# Designing a nanobody against a ribonuclease P protein

A histidine sits in a loop of our target, the ribonuclease P protein component from Auritidibacter, with a phenylalanine and a proline following it. Nearby helices carry both hydrophobic and charged side chains. What should a nanobody offer such a surface?

Target sequence: MLPRMNRIRKGKDFSRTIRSGTRAGGRNIVVSVAFQQQSENPEGLSPTRVGFITSKAVGNAVTRKTVQRRLRAAVASLFQEDHFPVGDHSSPAQDVVIRALPRSAQVDYHELRSDVAGQWLHAMKKMAQRDRTSMTEMAED

Starting nanobody: QVQLQESGGGLVQAGGSLRLSCAASGSPISQYITTWYRQAPGKQREWVATMFDNGGILYASSVEGRFTLSRDNAKNTVYLQMNSLKPEDTAVYYCNLYRGSRGYWGQGTQVTVSS

Every structure and binding verdict here comes from computation, and none from experiment. Numbering runs sequentially along each chain. Each round makes replacements in the incumbent, the best binder so far, and is judged against it.

## Round 1: Q31K and Y98S

Problem: The binder's Gln31, in CDR1, has no steady contact, while its CDR3 Tyr98 rests against the target's His83, Phe84, Pro85 and Leu121. What is the predicted verdict on Q31K with Y98S?

Solution: Unfavorable, with much weaker binding predicted. The binder shifts, Lys31 finds no lasting partner, and Ser98 only grazes the target's His83. A small polar side chain probably cannot cover this largely hydrophobic patch.

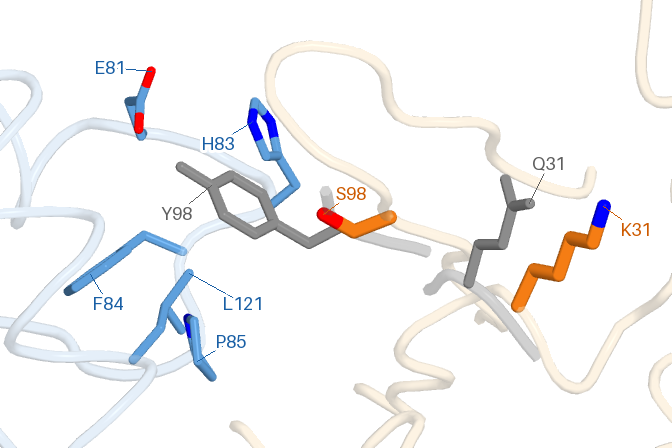
Y98S and Q31K are shown with the target's His83, Phe84, Pro85 and Leu121, with old side chains gray, new ones orange and target residues blue. Here and below, any dashes link polar atoms that lie close in one sampled model; a bond that most other predictions lack is treated as absent in the text.

## Round 2: D53S and I57M

Problem: In CDR2, Asp53 forms a salt bridge with the target's Lys125, and Ile57 leans on the target's Arg132. Are D53S and I57M harmful or helpful?

Solution: Very harmful, the prediction suggests. No reliable binding arrangement emerges. Serine cannot balance the lysine's charge, which is a plausible cause, though methionine may contribute.

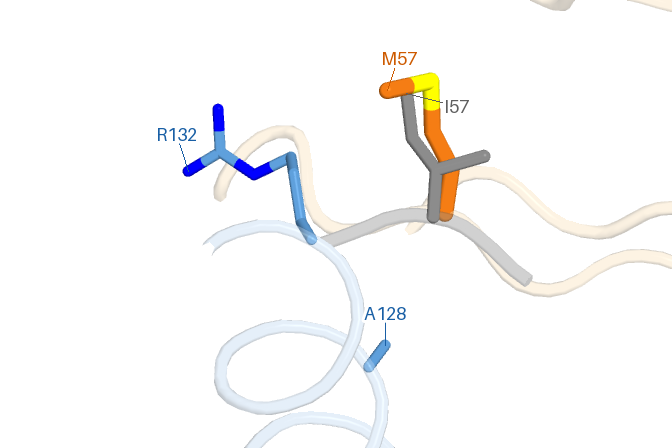
I57M is shown with the target's Ala128 and Arg132.

## Round 3: I33L and G103D

Problem: Ile33 in CDR1 lies against the target's Leu121, and Gly103 in CDR3 brushes the target's His83. Do I33L and G103D improve predicted binding?

Solution: No, they make it far worse. Asp103 presses against the target's His83 and hydrogen-bonds to it, and the binder's Ala60 reaches the target's Ser91. But the binder moves, leaving Leu33 scarcely touching Leu121. Perhaps the new contacts come at the cost of overall fit.

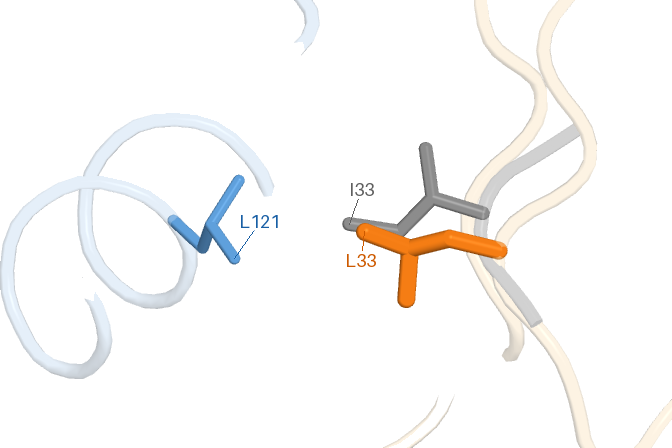
I33L is shown with the target's Leu121.

## Round 4: L58Y and G103H

Problem: Leu58 in CDR2 nestles among the target's Phe35, Pro92 and Ala128, while the binder's Gly103 skims the target's His83. Is predicted binding better after L58Y and G103H, or not?

Solution: Not. It is much worse, and the complex cannot be modelled with confidence. Tyrosine may be too bulky for the leucine's niche, but the histidine could also matter.

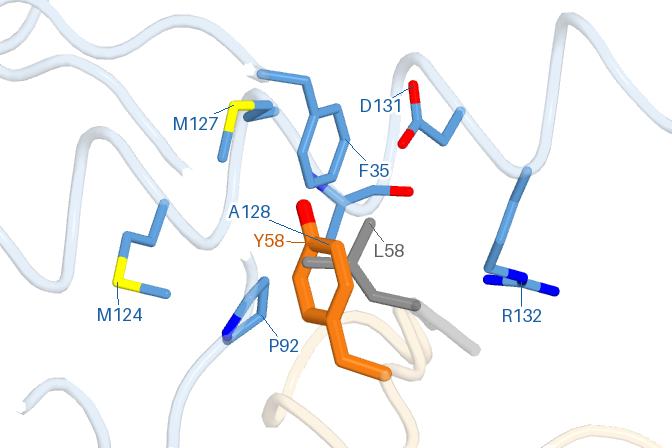
L58Y is shown with the target's Phe35, Pro92, Met124, Met127 and Ala128.

## Round 5: F52Q and G103H

Problem: Phe52 in CDR2 covers the target's helical Met124, Lys125 and Ala128, and the binder's Gly103 lies at the edge of the target's His83. After F52Q and G103H, does predicted binding go down?

Solution: Yes, steeply, and the binder's placement becomes uncertain. Polar glutamine is probably a poor substitute for a flat ring lying across methionine, alanine and the lysine's carbon chain.

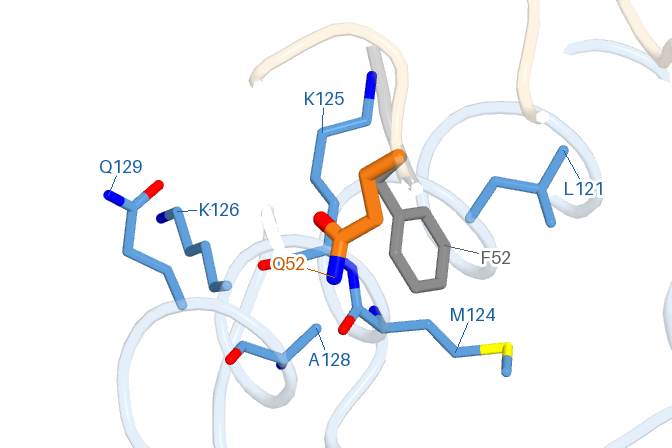
F52Q is laid onto the incumbent's pose, with the target's Met124, Lys125 and Ala128.

## Round 6: D53S and L58D

Problem: The binder's Asp53 pairs with the target's Lys125, and its Leu58 meets the target's Phe35, Pro92 and Ala128. What is the verdict on D53S with L58D?

Solution: Unfavorable, with far weaker binding expected and no dependable pose. One replacement removes a charge partner and the other brings charge to a nonpolar spot, so either could be responsible.

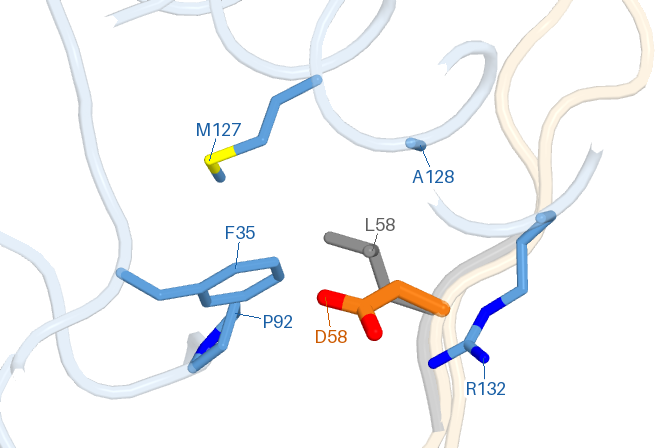
L58D is laid onto the incumbent's pose, with the target's Phe35, Pro92 and Ala128.

## Round 7: F52A and I57L

Problem: The binder's Phe52 spans the target's Met124, Lys125 and Ala128, and its Ile57 touches the target's Arg132. Are F52A and I57L harmful or helpful?

Solution: Strongly harmful, by the prediction, which yields no convincing complex. Alanine is nonpolar but tiny, so losing the ring's surface seems a likelier cause than the modest change to leucine.

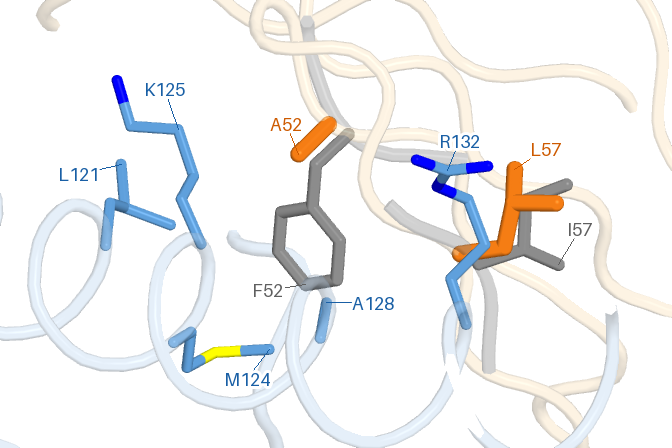
F52A and I57L are shown with the target's Met124, Lys125, Ala128 and Arg132.

## Round 8: F52Y and G56H

Problem: Near the binder's Phe52, which lies over the target's Met124, Lys125 and Ala128, CDR2's Gly56 grazes the target's Ala128 and Gln129. Do F52Y and G56H improve predicted binding?

Solution: No, they make it worse. Tyr52 keeps the phenylalanine's partners, and His56 settles against the target's Ala128 and Gln129. These contacts do not explain the decline.

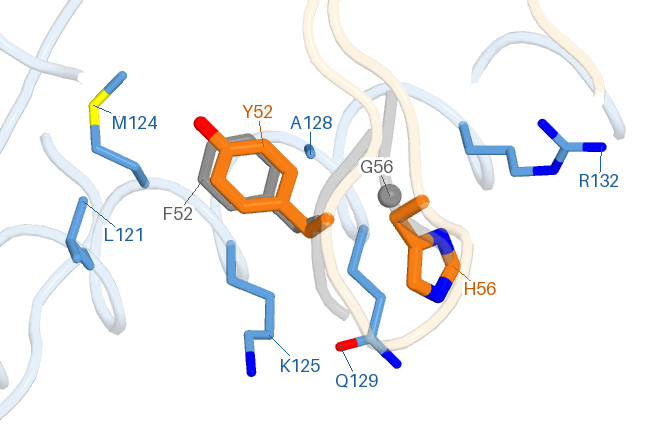
F52Y and G56H are shown with the target's Met124, Lys125, Ala128 and Gln129.

## Round 9: I33Y and G103H

Problem: The binder's Ile33 meets the target's Leu121, and its Gly103 brushes the target's His83. Is predicted binding better after I33Y and G103H, or not?

Solution: Not. It is worse, although Tyr33 still meets the target's Leu121 and His103 rests against its His83 with a hydrogen bond. The contacts leave the cause unclear. Since a pose survives G103H here, L58Y and F52Q look the likelier reasons for losing it earlier.

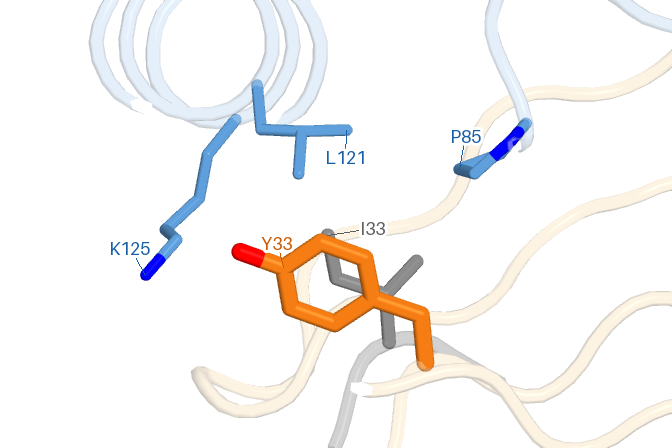
I33Y is shown with the target's Pro85, Leu121 and Lys125.

## Round 10: Y98S and R102A

Problem: In CDR3, Tyr98 covers the target's His83, Phe84, Pro85 and Leu121, while Arg102 hardly reaches that histidine. After Y98S and R102A, does predicted binding go down?

Solution: Yes, sharply, with no trustworthy placement. Serine at 98 has now accompanied large losses with different partners, which makes it the main suspect.

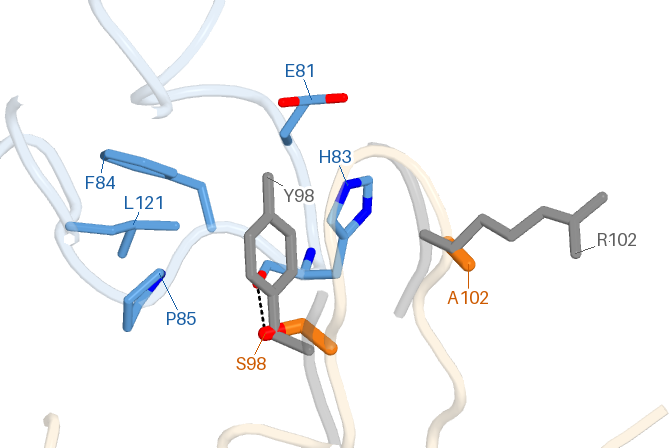
Y98S and R102A are shown with the target's His83, Phe84, Pro85 and Leu121.

## Round 11: G56A and S101E

Problem: The binder's Gly56 skims the target's Ala128 and Gln129, and its CDR3 Ser101 has no steady contact. What is the verdict on G56A with S101E?

Solution: Favorable, with stronger binding predicted, so both replacements enter the incumbent. Ala56 fits against the target's Ala128 and Gln129. Glu101 forms a salt bridge with the target's Arg113, and touches and hydrogen-bonds to its Ser114. The pose shifts, and the binder's Tyr37 gains a hydrogen bond to the target's Phe84 backbone. A methyl filling a gap and an acid reaching a positive charge may both help.

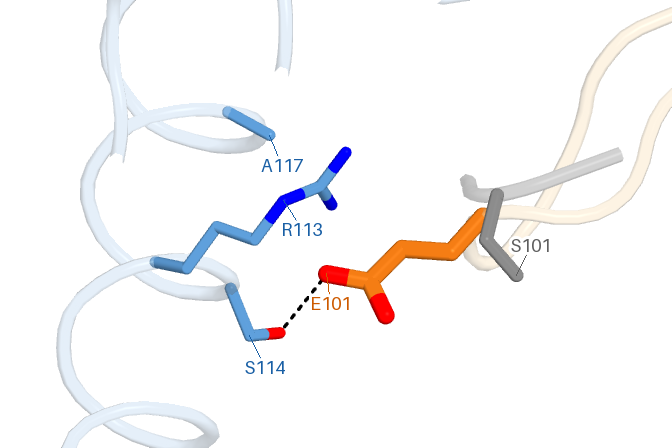
S101E is shown with the target's Arg113, Ser114 and Ala117.

## Round 12: Y59M and Y98V

Problem: Tyr59 in CDR2 grazes the target's Ser91 and Pro92, and the binder's Tyr98 now rests on the target's His83 and Leu121. Are Y59M and Y98V harmful or helpful?

Solution: Neither, apparently. Predicted binding is about level, and the incumbent stays. Met59 has no steady partner, and Val98 keeps only the target's His83. As the binder shifts, its Tyr37 trades the Phe84 bond for contact with the target's Ser90, and its Gln44 hydrogen-bonds to the target's His89. These gains may compensate, and position 98 may need nonpolar bulk more than a ring.

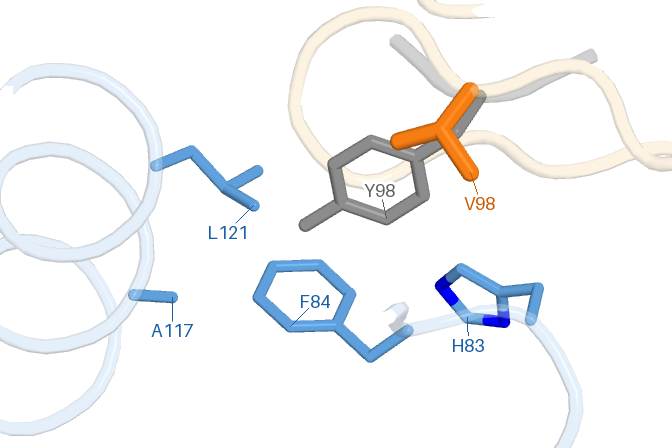
Y98V is shown with the target's His83, Phe84, Ala117 and Leu121.

## Round 13: N54E and N96W

Problem: Asn54 in CDR2 touches the target's Lys125 and hydrogen-bonds to its Gln129, while Asn96 in CDR3 brushes the target's His83. Do N54E and N96W improve predicted binding?

Solution: No, they make it far worse, and no credible pose remains. Glutamate might disrupt the asparagine's hydrogen bond, or tryptophan might crowd the histidine's loop.

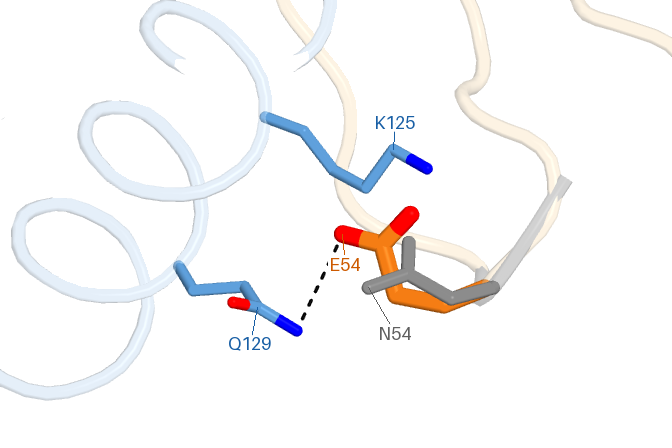
N54E is shown with the target's Lys125 and Gln129.

## Round 14: N96R and G103V

Problem: The binder's Asn96 and Gly103 each touch the target's His83 only lightly. Is predicted binding better after N96R and G103V, or not?

Solution: Not. It is worse. Arg96 hydrogen-bonds to the target's Asp82 backbone and meets its Pro85, as does the binder's Ile33, while Val103 leans on the target's His83. But the binder shifts: its Tyr37 loses the bond to the target's Phe84, its Tyr98 leaves Leu121, and its Glu101 no longer lies against Ser114. Added bulk plausibly levers it away from established contacts.

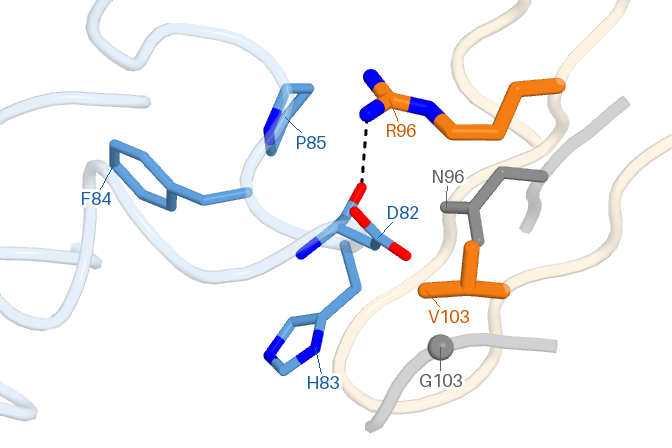
N96R and G103V are shown with the target's Asp82, His83, Phe84 and Pro85.

## Round 15: Y98S and E101S

Problem: The binder's Tyr98 contacts the target's His83 and Leu121, and its Glu101 engages the target's Arg113 and Ser114. After Y98S and E101S, does predicted binding go down?

Solution: Yes, a long way. Neither serine holds a steady contact, the pose moves, and the binder's Ile33 loses the target's Leu121. CDR3 appears to surrender a hydrophobic and an ionic anchor together.

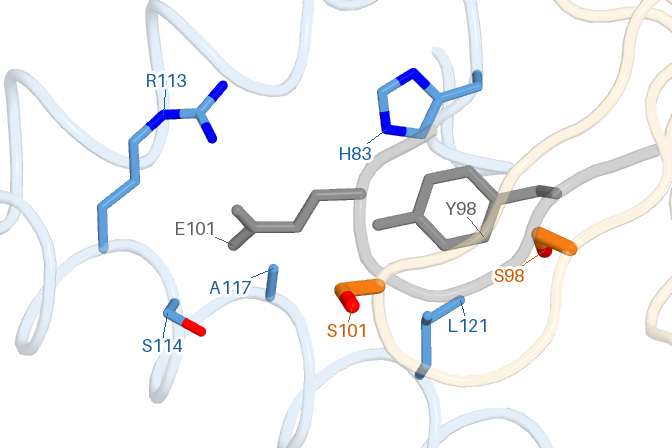
Y98S and E101S are shown with the target's His83, Arg113, Ser114 and Leu121.

## Round 16: D53K and L58M

Problem: The binder's Asp53 bridges to the target's Lys125, and its Leu58 sits against the target's Phe35 and Ala128. What is the verdict on D53K with L58M?

Solution: Unfavorable, with much weaker binding predicted and the placement unresolved. Lysine facing lysine probably turns attraction into repulsion, though methionine's part is not isolated.

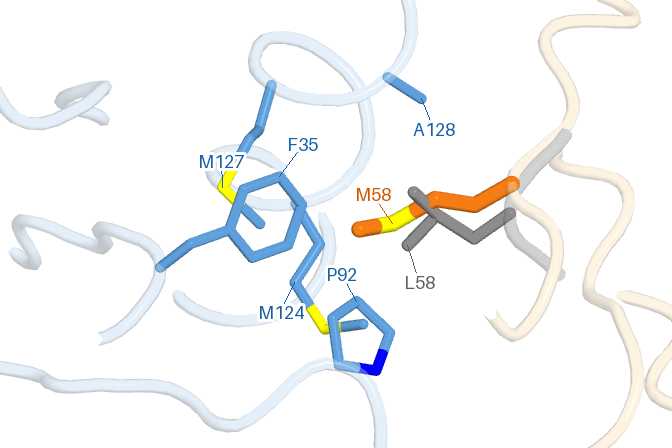
L58M is shown with the target's Phe35, Pro92, Met124 and Ala128.

## Round 17: I33L and I57V

Problem: The binder's Ile33 rests on the target's Leu121, and its Ile57 now merely grazes the target's Ala128. Are I33L and I57V harmful or helpful?

Solution: Helpful, the prediction suggests, and both enter the incumbent. Leu33 and Val57 keep the same partners, while the binder's Trp47 loses the target's Pro92, so the contacts do not explain the gain. Leucine at 33 can evidently be accommodated, so the loss in round 3 may reflect G103D or the earlier background.

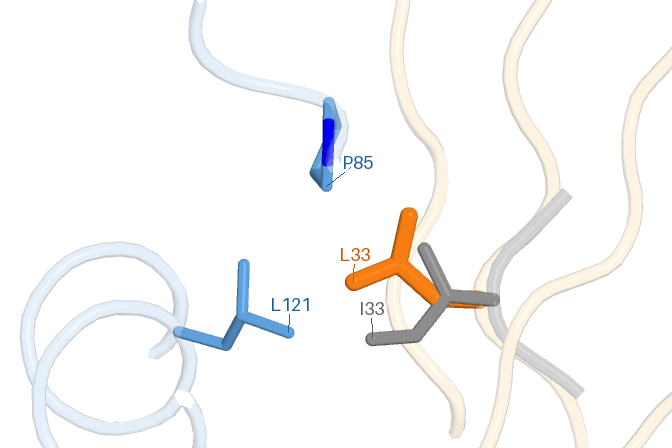
I33L is shown with the target's Pro85 and Leu121.

## The resulting design

The best design carries I33L, G56A, I57V and S101E. It has a confidently modelled interface and is predicted to bind far better than the start.

Final nanobody: QVQLQESGGGLVQAGGSLRLSCAASGSPISQYLTTWYRQAPGKQREWVATMFDNGAVLYASSVEGRFTLSRDNAKNTVYLQMNSLKPEDTAVYYCNLYRGERGYWGQGTQVTVSS

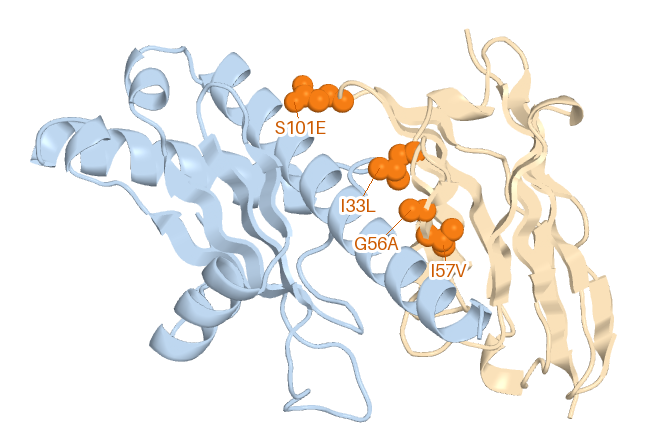
The whole final complex shows the target in pale blue, the binder in pale orange and the side chains that differ from the start as orange spheres.

## What does this target want?

The predictions favor a hydrophobic center. The binder's Phe52 covers the target's Met124, Lys125 and Ala128, its Leu58 meets Phe35, Met124 and Ala128, and its Leu33 meets Leu121. Binder position 98 seems to need nonpolar bulk beside the target's His83, with tyrosine retained and valine tolerated alongside Y59M.

Around that center, they favor complementary charges: the binder's Asp53, Glu101 and framework Arg45 pair with the target's Lys125, Arg113 and Asp82, respectively. The binder's small Ala56 fits against the target's Ala128 and Gln129, and its Asn54 hydrogen-bonds to that glutamine. The binder's Asn96 and Trp105 both hydrogen-bond to the target's His83.

They disfavor serine at binder position 98, losing the ring at 52 or the acid at 53, replacing Leu58, and enlarging 96 or 103, even when that adds contacts. Because every replacement came in a pair, these preferences remain inferences.